Researcher: The target is an RsaL-like HTH domain-containing protein: MKLKIYTGAEVRELRRKLHLNQSEFWAPFQTTQSGGSRYESGREIPDPVQVLLNIAFGTDAKAAAIFDELRAFGNPKNKAKAAQGEAK

The starting nanobody, numbered sequentially along its chain, is: EVQLVESGGGVVQPGGSLRLSCAASGFTLSDNDMYWYRQAAGIERELIASIRSDGKTNYADSVKGRFTISRDNSENTMYLQMNSLRAEDTGLYYCVKYEDEGKFGLVSNRVWGQGTLVTVSS

Here is the predicted structure of the unmutated complex.
């Protein structure tokens, strides 16, 4: 599975399209307004935030794949439950 | 044996220009999103330019209008044209590719070049 690495410019565009200020946009990513402002300007966005951005703005299939891989890593039986069709 | 080799760094006066190269081997460069990063001493690493596999480019505010990312698919090489260089552009410049088969956000998911040093001094 390939992560898309979001740039600050792309994230700023996403935020503007959602009509959100920086505090509103960055809060779900556990990032302060000032931290978010620096990312939008070009500071490297950390890998954990990149994973969250892929879940939030990626396709449904990519978001599901990321979720399933993390669940399997943390609890191997979660993948078996998903394969058995158990709803979440 | 995926490898990235940066070149073209050097010493240049303010206002000058440099072109950095990133020679890729072991994969097709145009099938991948490619990135330029830089790091000055004592400063956090900055993602300054990207080119998507479809050719769309993005730039950090600090370099927009002065730097141009491009690629030559026949040479399997990416470039960074840096114009109107400033003292704050001094740093180690890396090209980066992210692997398709790596784990989430783990360091093993990245291929970095060795870096090429750019020094902008009067």
């Amino acid at each position: 599975m390939k992560l898309k690495i979001y740039t600050g410019a792309e994230v700023r565009e996403l935020r503007r399209k959602l009509h959100l200020n920086q505090s509103e946009f960055w809060a779900p990513f556990q990032t302060t307004q000032s931290g978010g402002s620096r990312y939008e300007s070009g500071r490297e966005i950390p890998d954990p935030v990149q994973v969250l951005l892929n879940i939030a703005f990626g396709t449904d299939a990519k978001a599901a794949a990321i979720f399933d891989e993390l669940r399997a890593f943390g609890n191997p039986k979660n993948k078996a439950k998903a394969a058995q069709g158990e709803a979440k | 044996e995926v490898q990235l080799v940066e070149s073209g760094g050097g010493v240049v006066q303010p206002g000058g220009s440099l072109r950095l190269s990133c020679a890729a081997s072991g994969f097709t460069l145009s099938d991948n999103d490619m990135y330029w990063y830089r790091q000055a001493a004592g400063i956090e690493r900055e993602l300054i330019a990207s080119i998507r596999s479809d050719g769309k480019t993005n730039y950090a505010d600090s370099v927009k209008g002065r730097f141009t990312i491009s690629r030559d698919n026949s040479e399997n090489t990416m470039y960074l044209q840096m114009n109107s260089l400033r003292a704050e552009d001094t740093g180690l410049y890396y090209c980066v590719k992210y692997e398709d088969e790596g784990k989430f956000g783990l360091v093993s998911n990245r291929v970095w070049g060795q870096g090429t040093l750019v020094t902008v001094s009067s």

Nothing here is measured; all structures and effects on binding are computed predictions.

What do p.Phe104Asn and p.Arg110His do together in the binder's CDR3?

Modeller: They are predicted to be deleterious, so the starting design remains the parent. There, Phe104 lies against target Met1, Ile66, Glu69 and Leu70, and Arg110 forms a salt bridge with target Asp47. The variant has no reliable pose; losing either the aromatic ring or the charge could be responsible.

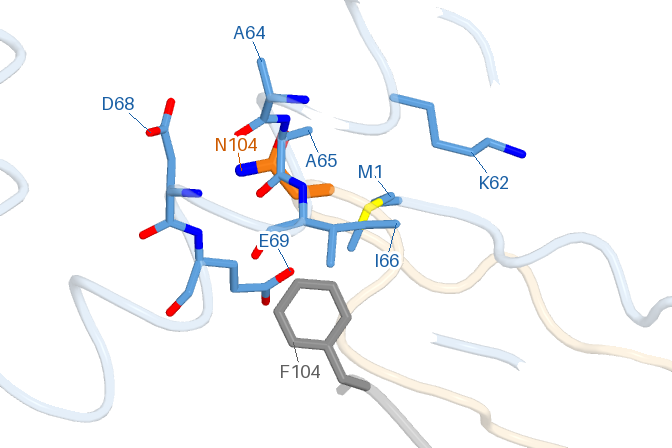
Substitution p.Phe104Asn is overlaid on the parent's pose, with the old side chain gray, the new one orange and target residues, including Met1, Ile66 and Glu69, blue. Dashes in these pictures mark polar contacts in a single prediction; only those that persist from model to model count as bonds in the text.

Researcher: What about p.Gly105Ser in the same loop?

Modeller: It is computed to be strongly favorable and is carried forward. Gly105 only grazes target Leu3, Asp47 and Val51, whereas Ser105 makes a backbone hydrogen bond to target Glu69. Binder Leu106 gains packing against target Ile66 and Leu70, and binder Asp61 a hydrogen bond to target Ser41. Replacing flexible glycine may settle the loop against that hydrophobic patch.

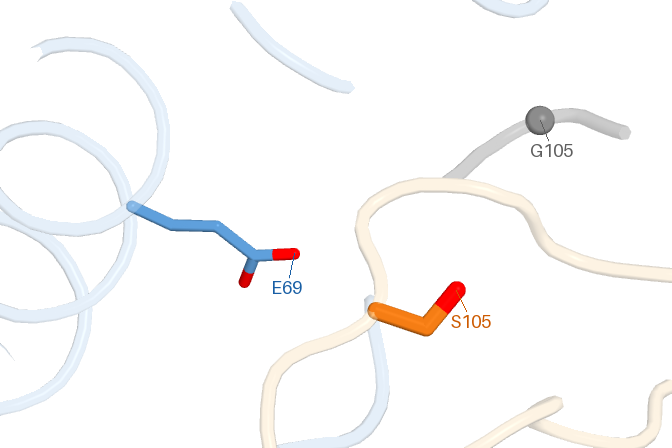
Substitution p.Gly105Ser appears beside target Glu69, with the old binder overlaid on the new pose.

Researcher: And p.Asp100Asn with p.Lys103Thr, also in CDR3?

Modeller: That pair is expected to hurt and is dropped. Asn100 rests against target Lys2, which Asp100 only brushes, and Thr103 skims target Glu69, where Lys103 has no lasting contact. Framework Arg45 and Asp61 lose hydrogen bonds to target Glu44 and Ser41, respectively. Removing a negative charge near a lysine may contribute.

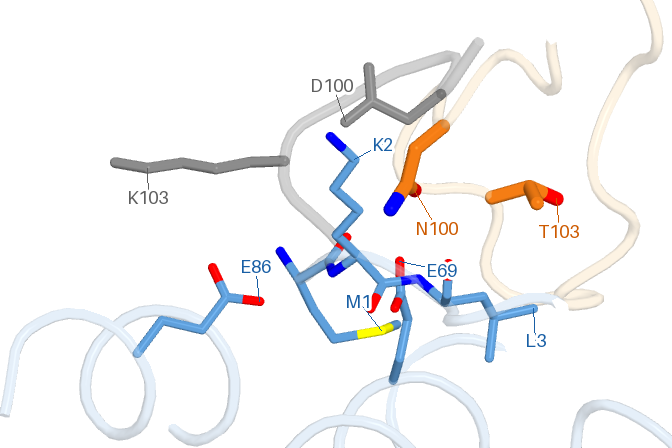
Substitutions p.Asp100Asn and p.Lys103Thr are shown with target Met1, Lys2 and Glu69.

Researcher: How do p.Tyr35Thr in CDR1 and p.Asn58Lys in CDR2 fare?

Modeller: They are predicted to be strongly deleterious, so the parent stays. Its Tyr35 covers target Ile5, while Asn58 meets target Thr7 and Ala9 and hydrogen-bonds to Glu10. The variant cannot be placed confidently. Threonine may be too small and lysine too long to preserve those contacts.

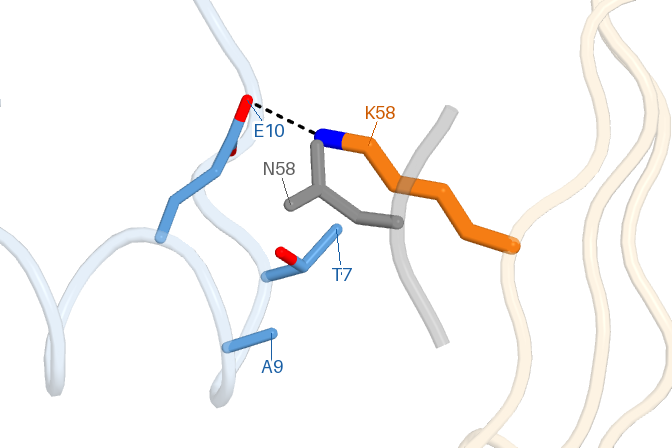
Target Thr7, Ala9 and Glu10 are drawn around p.Asn58Lys.

Researcher: What if p.Lys103Thr is paired with p.Lys56Ser in CDR2?

Modeller: The prediction is neutral, and neither is kept. Neither position holds a steady target contact before or after. This suggests that p.Asp100Asn is the costly half of the earlier pair.

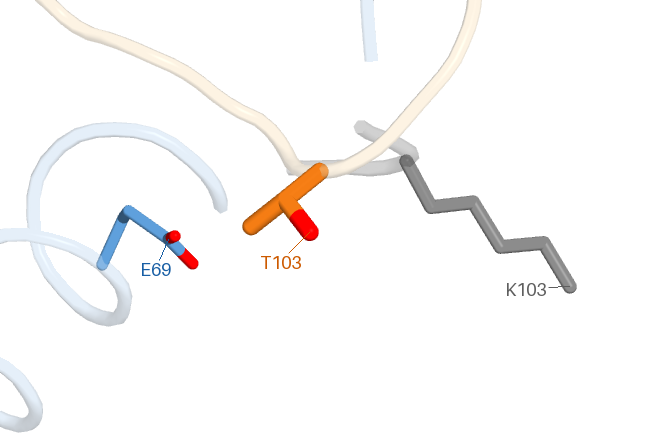
Substitution p.Lys103Thr appears with target Glu69, with the old binder overlaid on the new pose.

Researcher: What comes of p.Phe104Arg and p.Ser108Val in CDR3?

Modeller: They are expected to help, and both enter the parent. Ser108 barely reaches target Leu3 and Asp47, while Val108 packs against Asp47. Phenylalanine at 104 by now only grazes target Glu69, as does arginine. Valine's added packing or arginine's charge near an acidic residue could explain the gain.

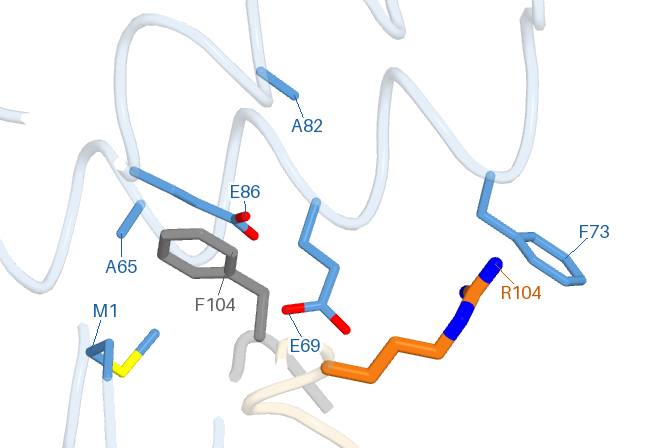
Substitution p.Phe104Arg is shown with target Met1, Glu69 and Phe73.

Researcher: What does p.Arg110Asn do alone in that loop?

Modeller: It is computed to be highly unfavorable and is discarded. In the parent, Arg110 forms salt bridges with target Glu44 and Asp47. The variant yields no dependable pose, plausibly because short, neutral asparagine cannot pair with those carboxylates in the same way.

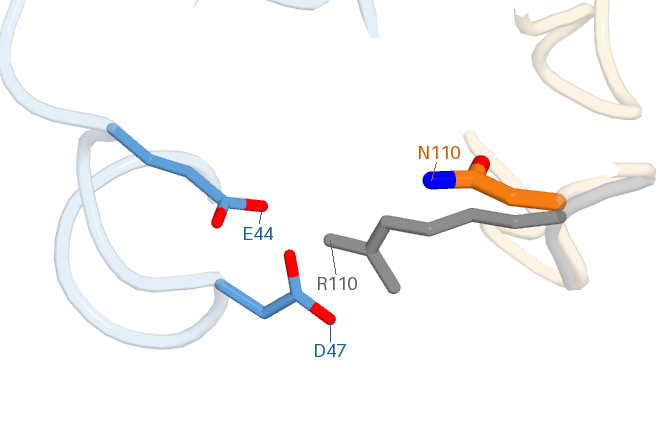
Substitution p.Arg110Asn is overlaid on the parent's pose beside target Glu44 and Asp47.

Researcher: And the CDR3 pair p.Asp100Tyr and p.Leu106His?

Modeller: They are expected to hurt badly, leaving the parent unchanged. There, Asp100 touches target Lys2, and Leu106 nestles against target Ile66, Glu69 and Leu70. The variant's placement is uncertain. Polar histidine probably suits that largely hydrophobic patch poorly, though trading aspartate's charge for a bulky ring may also matter.

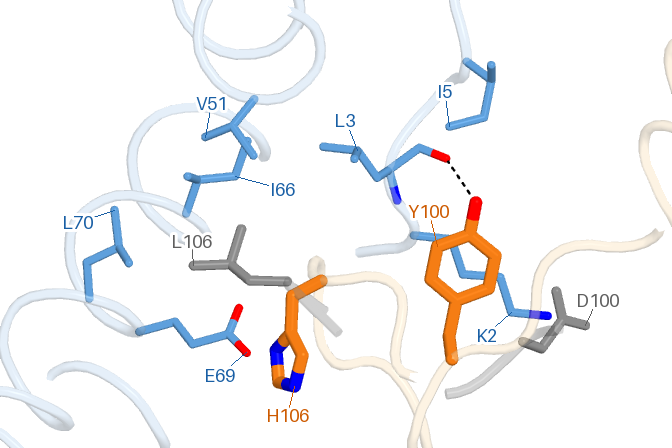
Substitutions p.Asp100Tyr and p.Leu106His appear with target Lys2, Ile66, Glu69 and Leu70.

Researcher: How about p.Tyr98Arg with p.Val108Leu, again in CDR3?

Modeller: This variant is predicted to be beneficial and becomes the parent. Tyr98 leans on target Ile5; Arg98 instead hydrogen-bonds to the backbone of target Leu3 and lies along Lys2, despite their like charges. Leu108 keeps valine's contact with target Asp47 and adds Leu3 and Gln50, while binder Arg110 picks up target Ile5. Either the hydrogen bond or the broader packing may drive the improvement.

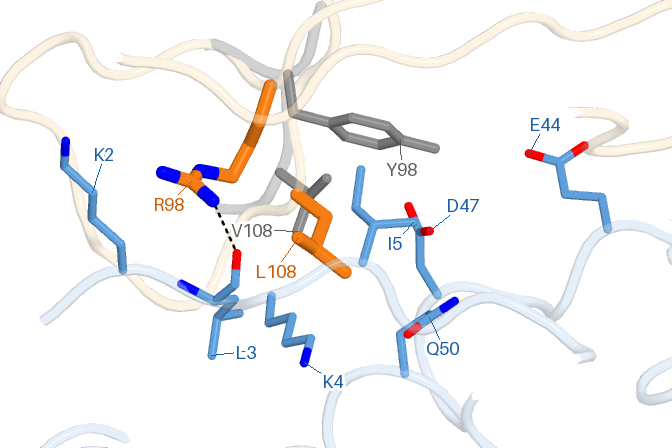
Substitutions p.Tyr98Arg and p.Val108Leu are shown with target Lys2, Leu3, Ile5, Asp47 and Gln50.

Researcher: What follows from p.Arg98Ile and p.Arg110Met?

Modeller: The computed effect is strongly unfavorable, so both arginines stay. No trustworthy pose emerges. These nonpolar side chains can supply neither Arg98's hydrogen bond to target Leu3 nor Arg110's salt bridge with target Asp47. Given p.Arg110Asn, losing the latter might suffice.

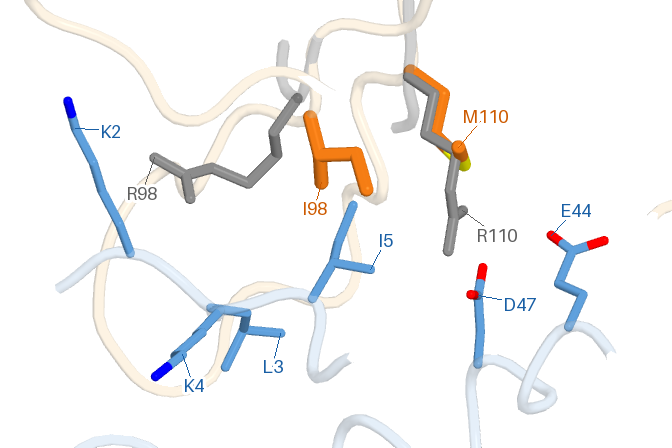
Substitutions p.Arg98Ile and p.Arg110Met are overlaid on the parent's pose near target Leu3, Ile5 and Asp47.

Researcher: And p.Asn58Val in CDR2 with p.Leu108Met in CDR3?

Modeller: They are predicted to be deleterious and are not retained. Val58 still touches target Glu10 but loses asparagine's hydrogen bond to it and the contact with Ala9. Met108 adds target Ile5 to leucine's contacts. Elsewhere, binder Arg52 loses its packing with target Lys4, and binder Asp61 its hydrogen bonds to target Ser41. The polar losses may outweigh the extra packing.

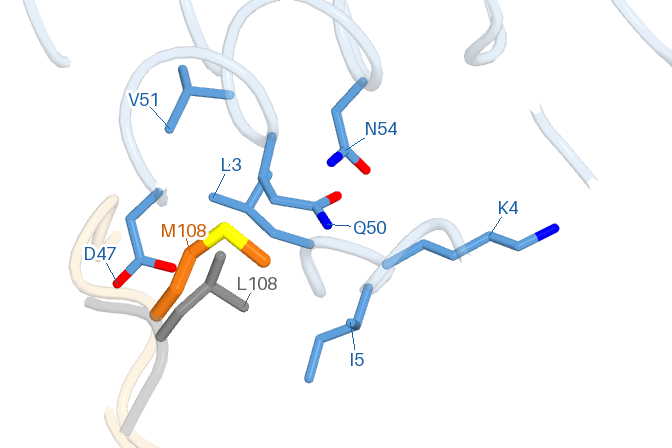
Target Leu3, Ile5, Asp47 and Gln50 are drawn around p.Leu108Met.

Researcher: What does p.Tyr35Leu do in CDR1?

Modeller: It is expected to hurt severely, so tyrosine stays. Tyr35 sits against target Ile5, and the leucine variant has no convincing pose. Hydrophobicity alone appears insufficient; the ring's reach, flat shape or hydroxyl may be needed.

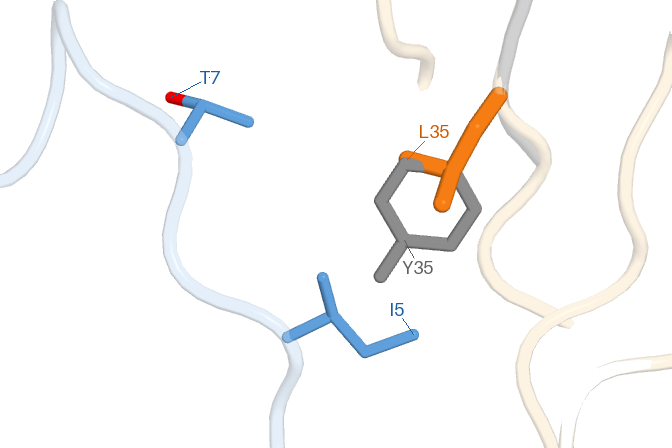
Substitution p.Tyr35Leu is overlaid on the parent's pose beside target Ile5 and Thr7.

Researcher: And p.Tyr35Val together with p.Ser105Phe in CDR3?

Modeller: These are computed to be very unfavorable and are set aside. The variant cannot be positioned reliably. Valine removes the ring that covers target Ile5, which could be enough given the leucine result. Phenylalanine might also crowd the spot where Ser105 lightly touches target Met1, Leu3 and Glu69.

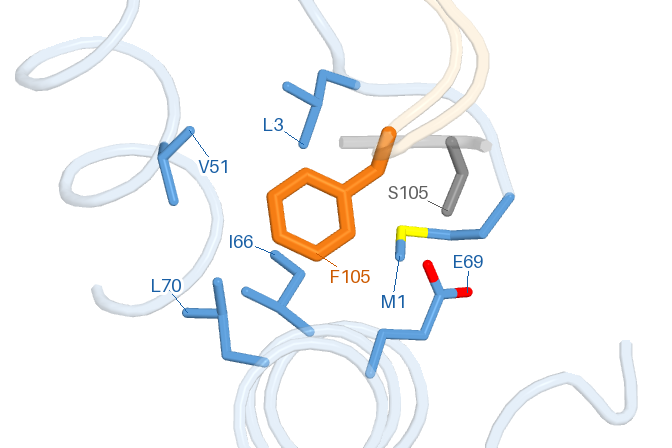
Substitution p.Ser105Phe appears with target Met1, Leu3, Ile66 and Glu69.

Researcher: What about p.Lys56Ser in CDR2 with p.Leu108Ile in CDR3?

Modeller: They are predicted to be neutral, and the parent stands. Binder position 56 still has no stable contact. Ile108 retains target Leu3, Asp47 and Gln50 and adds Ile5, suggesting that a similarly sized aliphatic side chain serves about equally well.

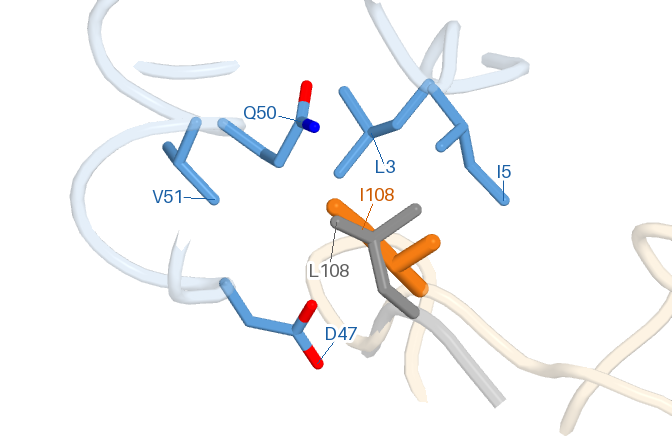
Substitution p.Leu108Ile is shown among target Leu3, Ile5, Asp47 and Gln50.

Researcher: How does p.Ser105Lys fare in CDR3?

Modeller: It is expected to make little difference and is not adopted. Where serine makes only glancing contacts, lysine lies against target Glu69 and forms a salt bridge with Glu86. That glutamate is near the target's C-terminus, where mobility and solvent exposure might make the pairing worth little.

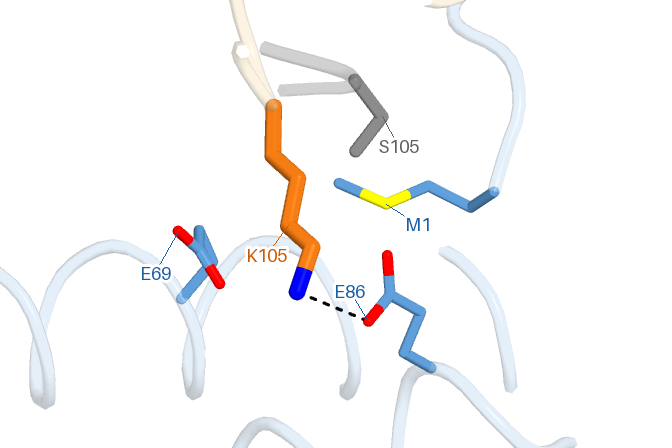
Target Met1, Glu69 and Glu86 are drawn with p.Ser105Lys.

Researcher: And p.Arg104Ser next to it?

Modeller: The computed effect is neutral, so arginine remains. Arg104 only skims target Glu69 and Phe73, while Ser104 hydrogen-bonds to Glu69. A positive charge seems dispensable here, perhaps because the new bond compensates.

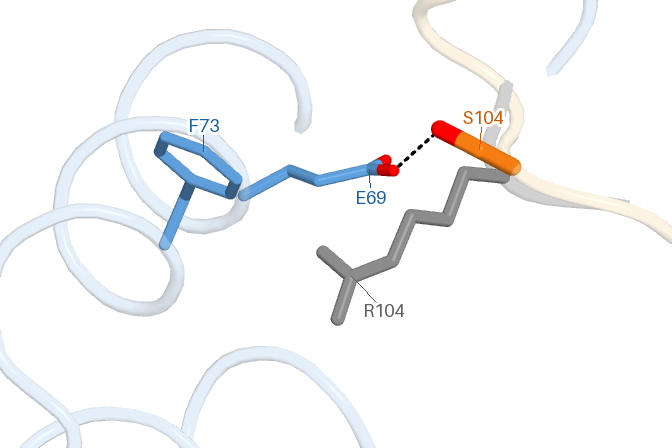
Substitution p.Arg104Ser appears beside target Glu69 and Phe73.

Researcher: What do p.Asn58Ile in CDR2 and p.Arg104His in CDR3 do?

Modeller: They are expected to hurt, and neither is carried forward. Ile58 contacts target Thr7 and Glu10 without asparagine's hydrogen bond, and His104 loses arginine's faint contacts. Binder Asp61 also lets go of target Ser41. The resemblance to the Val58 variant points toward position 58, although neither variant isolates it.

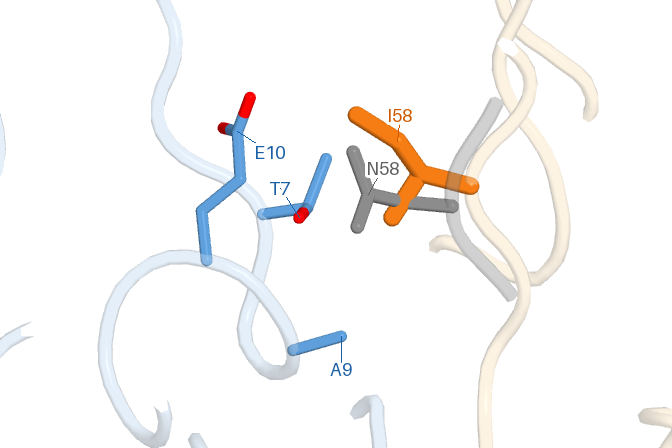
Substitution p.Asn58Ile is shown with target Thr7, Ala9 and Glu10.

Researcher: And p.Arg104Lys with p.Leu108Tyr in CDR3?

Modeller: That combination is computed to be unfavorable, so the parent is kept. Lys104 has no persistent contact. Tyr108 retains leucine's partners, adds target Lys4, Ile5 and Val51, and hydrogen-bonds to target Asn54 and the backbones of Lys4 and Gln50. These richer contacts do not explain the decline.

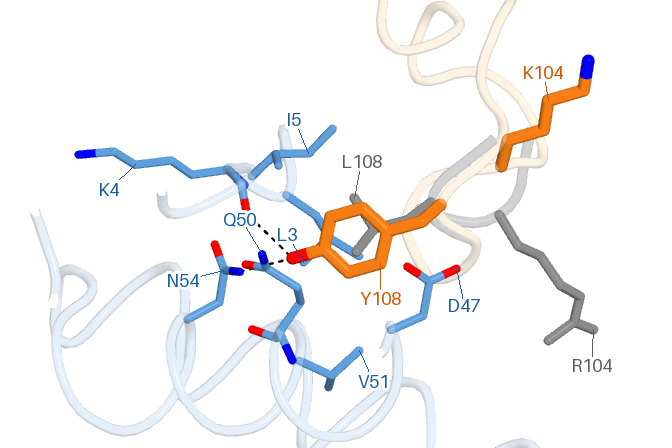
Substitutions p.Arg104Lys and p.Leu108Tyr appear with target Lys4, Ile5, Gln50 and Asn54.

Researcher: Which design ranks highest overall?

Modeller: The one carrying p.Tyr98Arg, p.Phe104Arg, p.Gly105Ser and p.Ser108Leu relative to the start. It is predicted to be far better than the starting design, with a confidently modelled interface: EVQLVESGGGVVQPGGSLRLSCAASGFTLSDNDMYWYRQAAGIERELIASIRSDGKTNYADSVKGRFTISRDNSENTMYLQMNSLRAEDTGLYYCVKREDEGKRSLVLNRVWGQGTLVTVSS

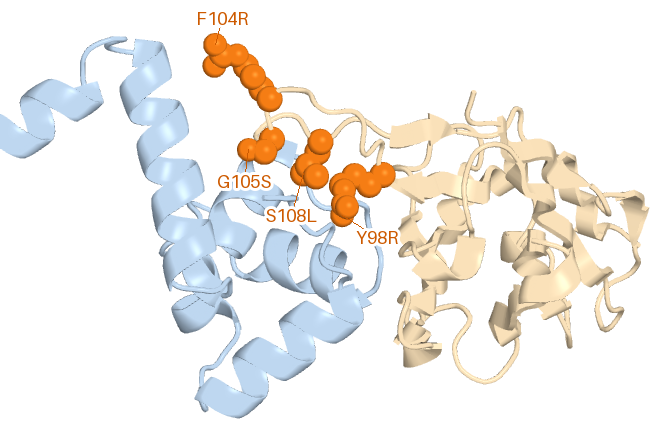
The whole complex shows the target in pale blue and the binder in pale orange, with side chains that differ from the start as orange spheres.

Researcher: What does this target want from a binder?

Modeller: In CDR3, the predictions favor arginine at 110 against target Asp47, leucine at 106 on target Ile66 and Leu70, and serine or lysine over glycine at 105. They favor leucine or isoleucine at 108, alongside an Arg98 that reaches the backbone of target Leu3, and probably an acidic residue at 100 beside target Lys2.

Elsewhere, they favor Tyr35 on target Ile5 and, less certainly, Asn58 hydrogen-bonded to target Glu10. Binder Arg45, Arg52 and Asp61, never varied, form modelled salt bridges with target Glu44, Glu10 and Arg12, respectively. Binder positions 56, 103 and 104 appear to tolerate small polar residues.

The predictions argue against shrinking Tyr35 or neutralizing Arg110. Paired substitutions also caution against branched hydrophobic residues at 58, histidine at 106 and tyrosine at 108, where extra contacts bring no predicted gain in binding.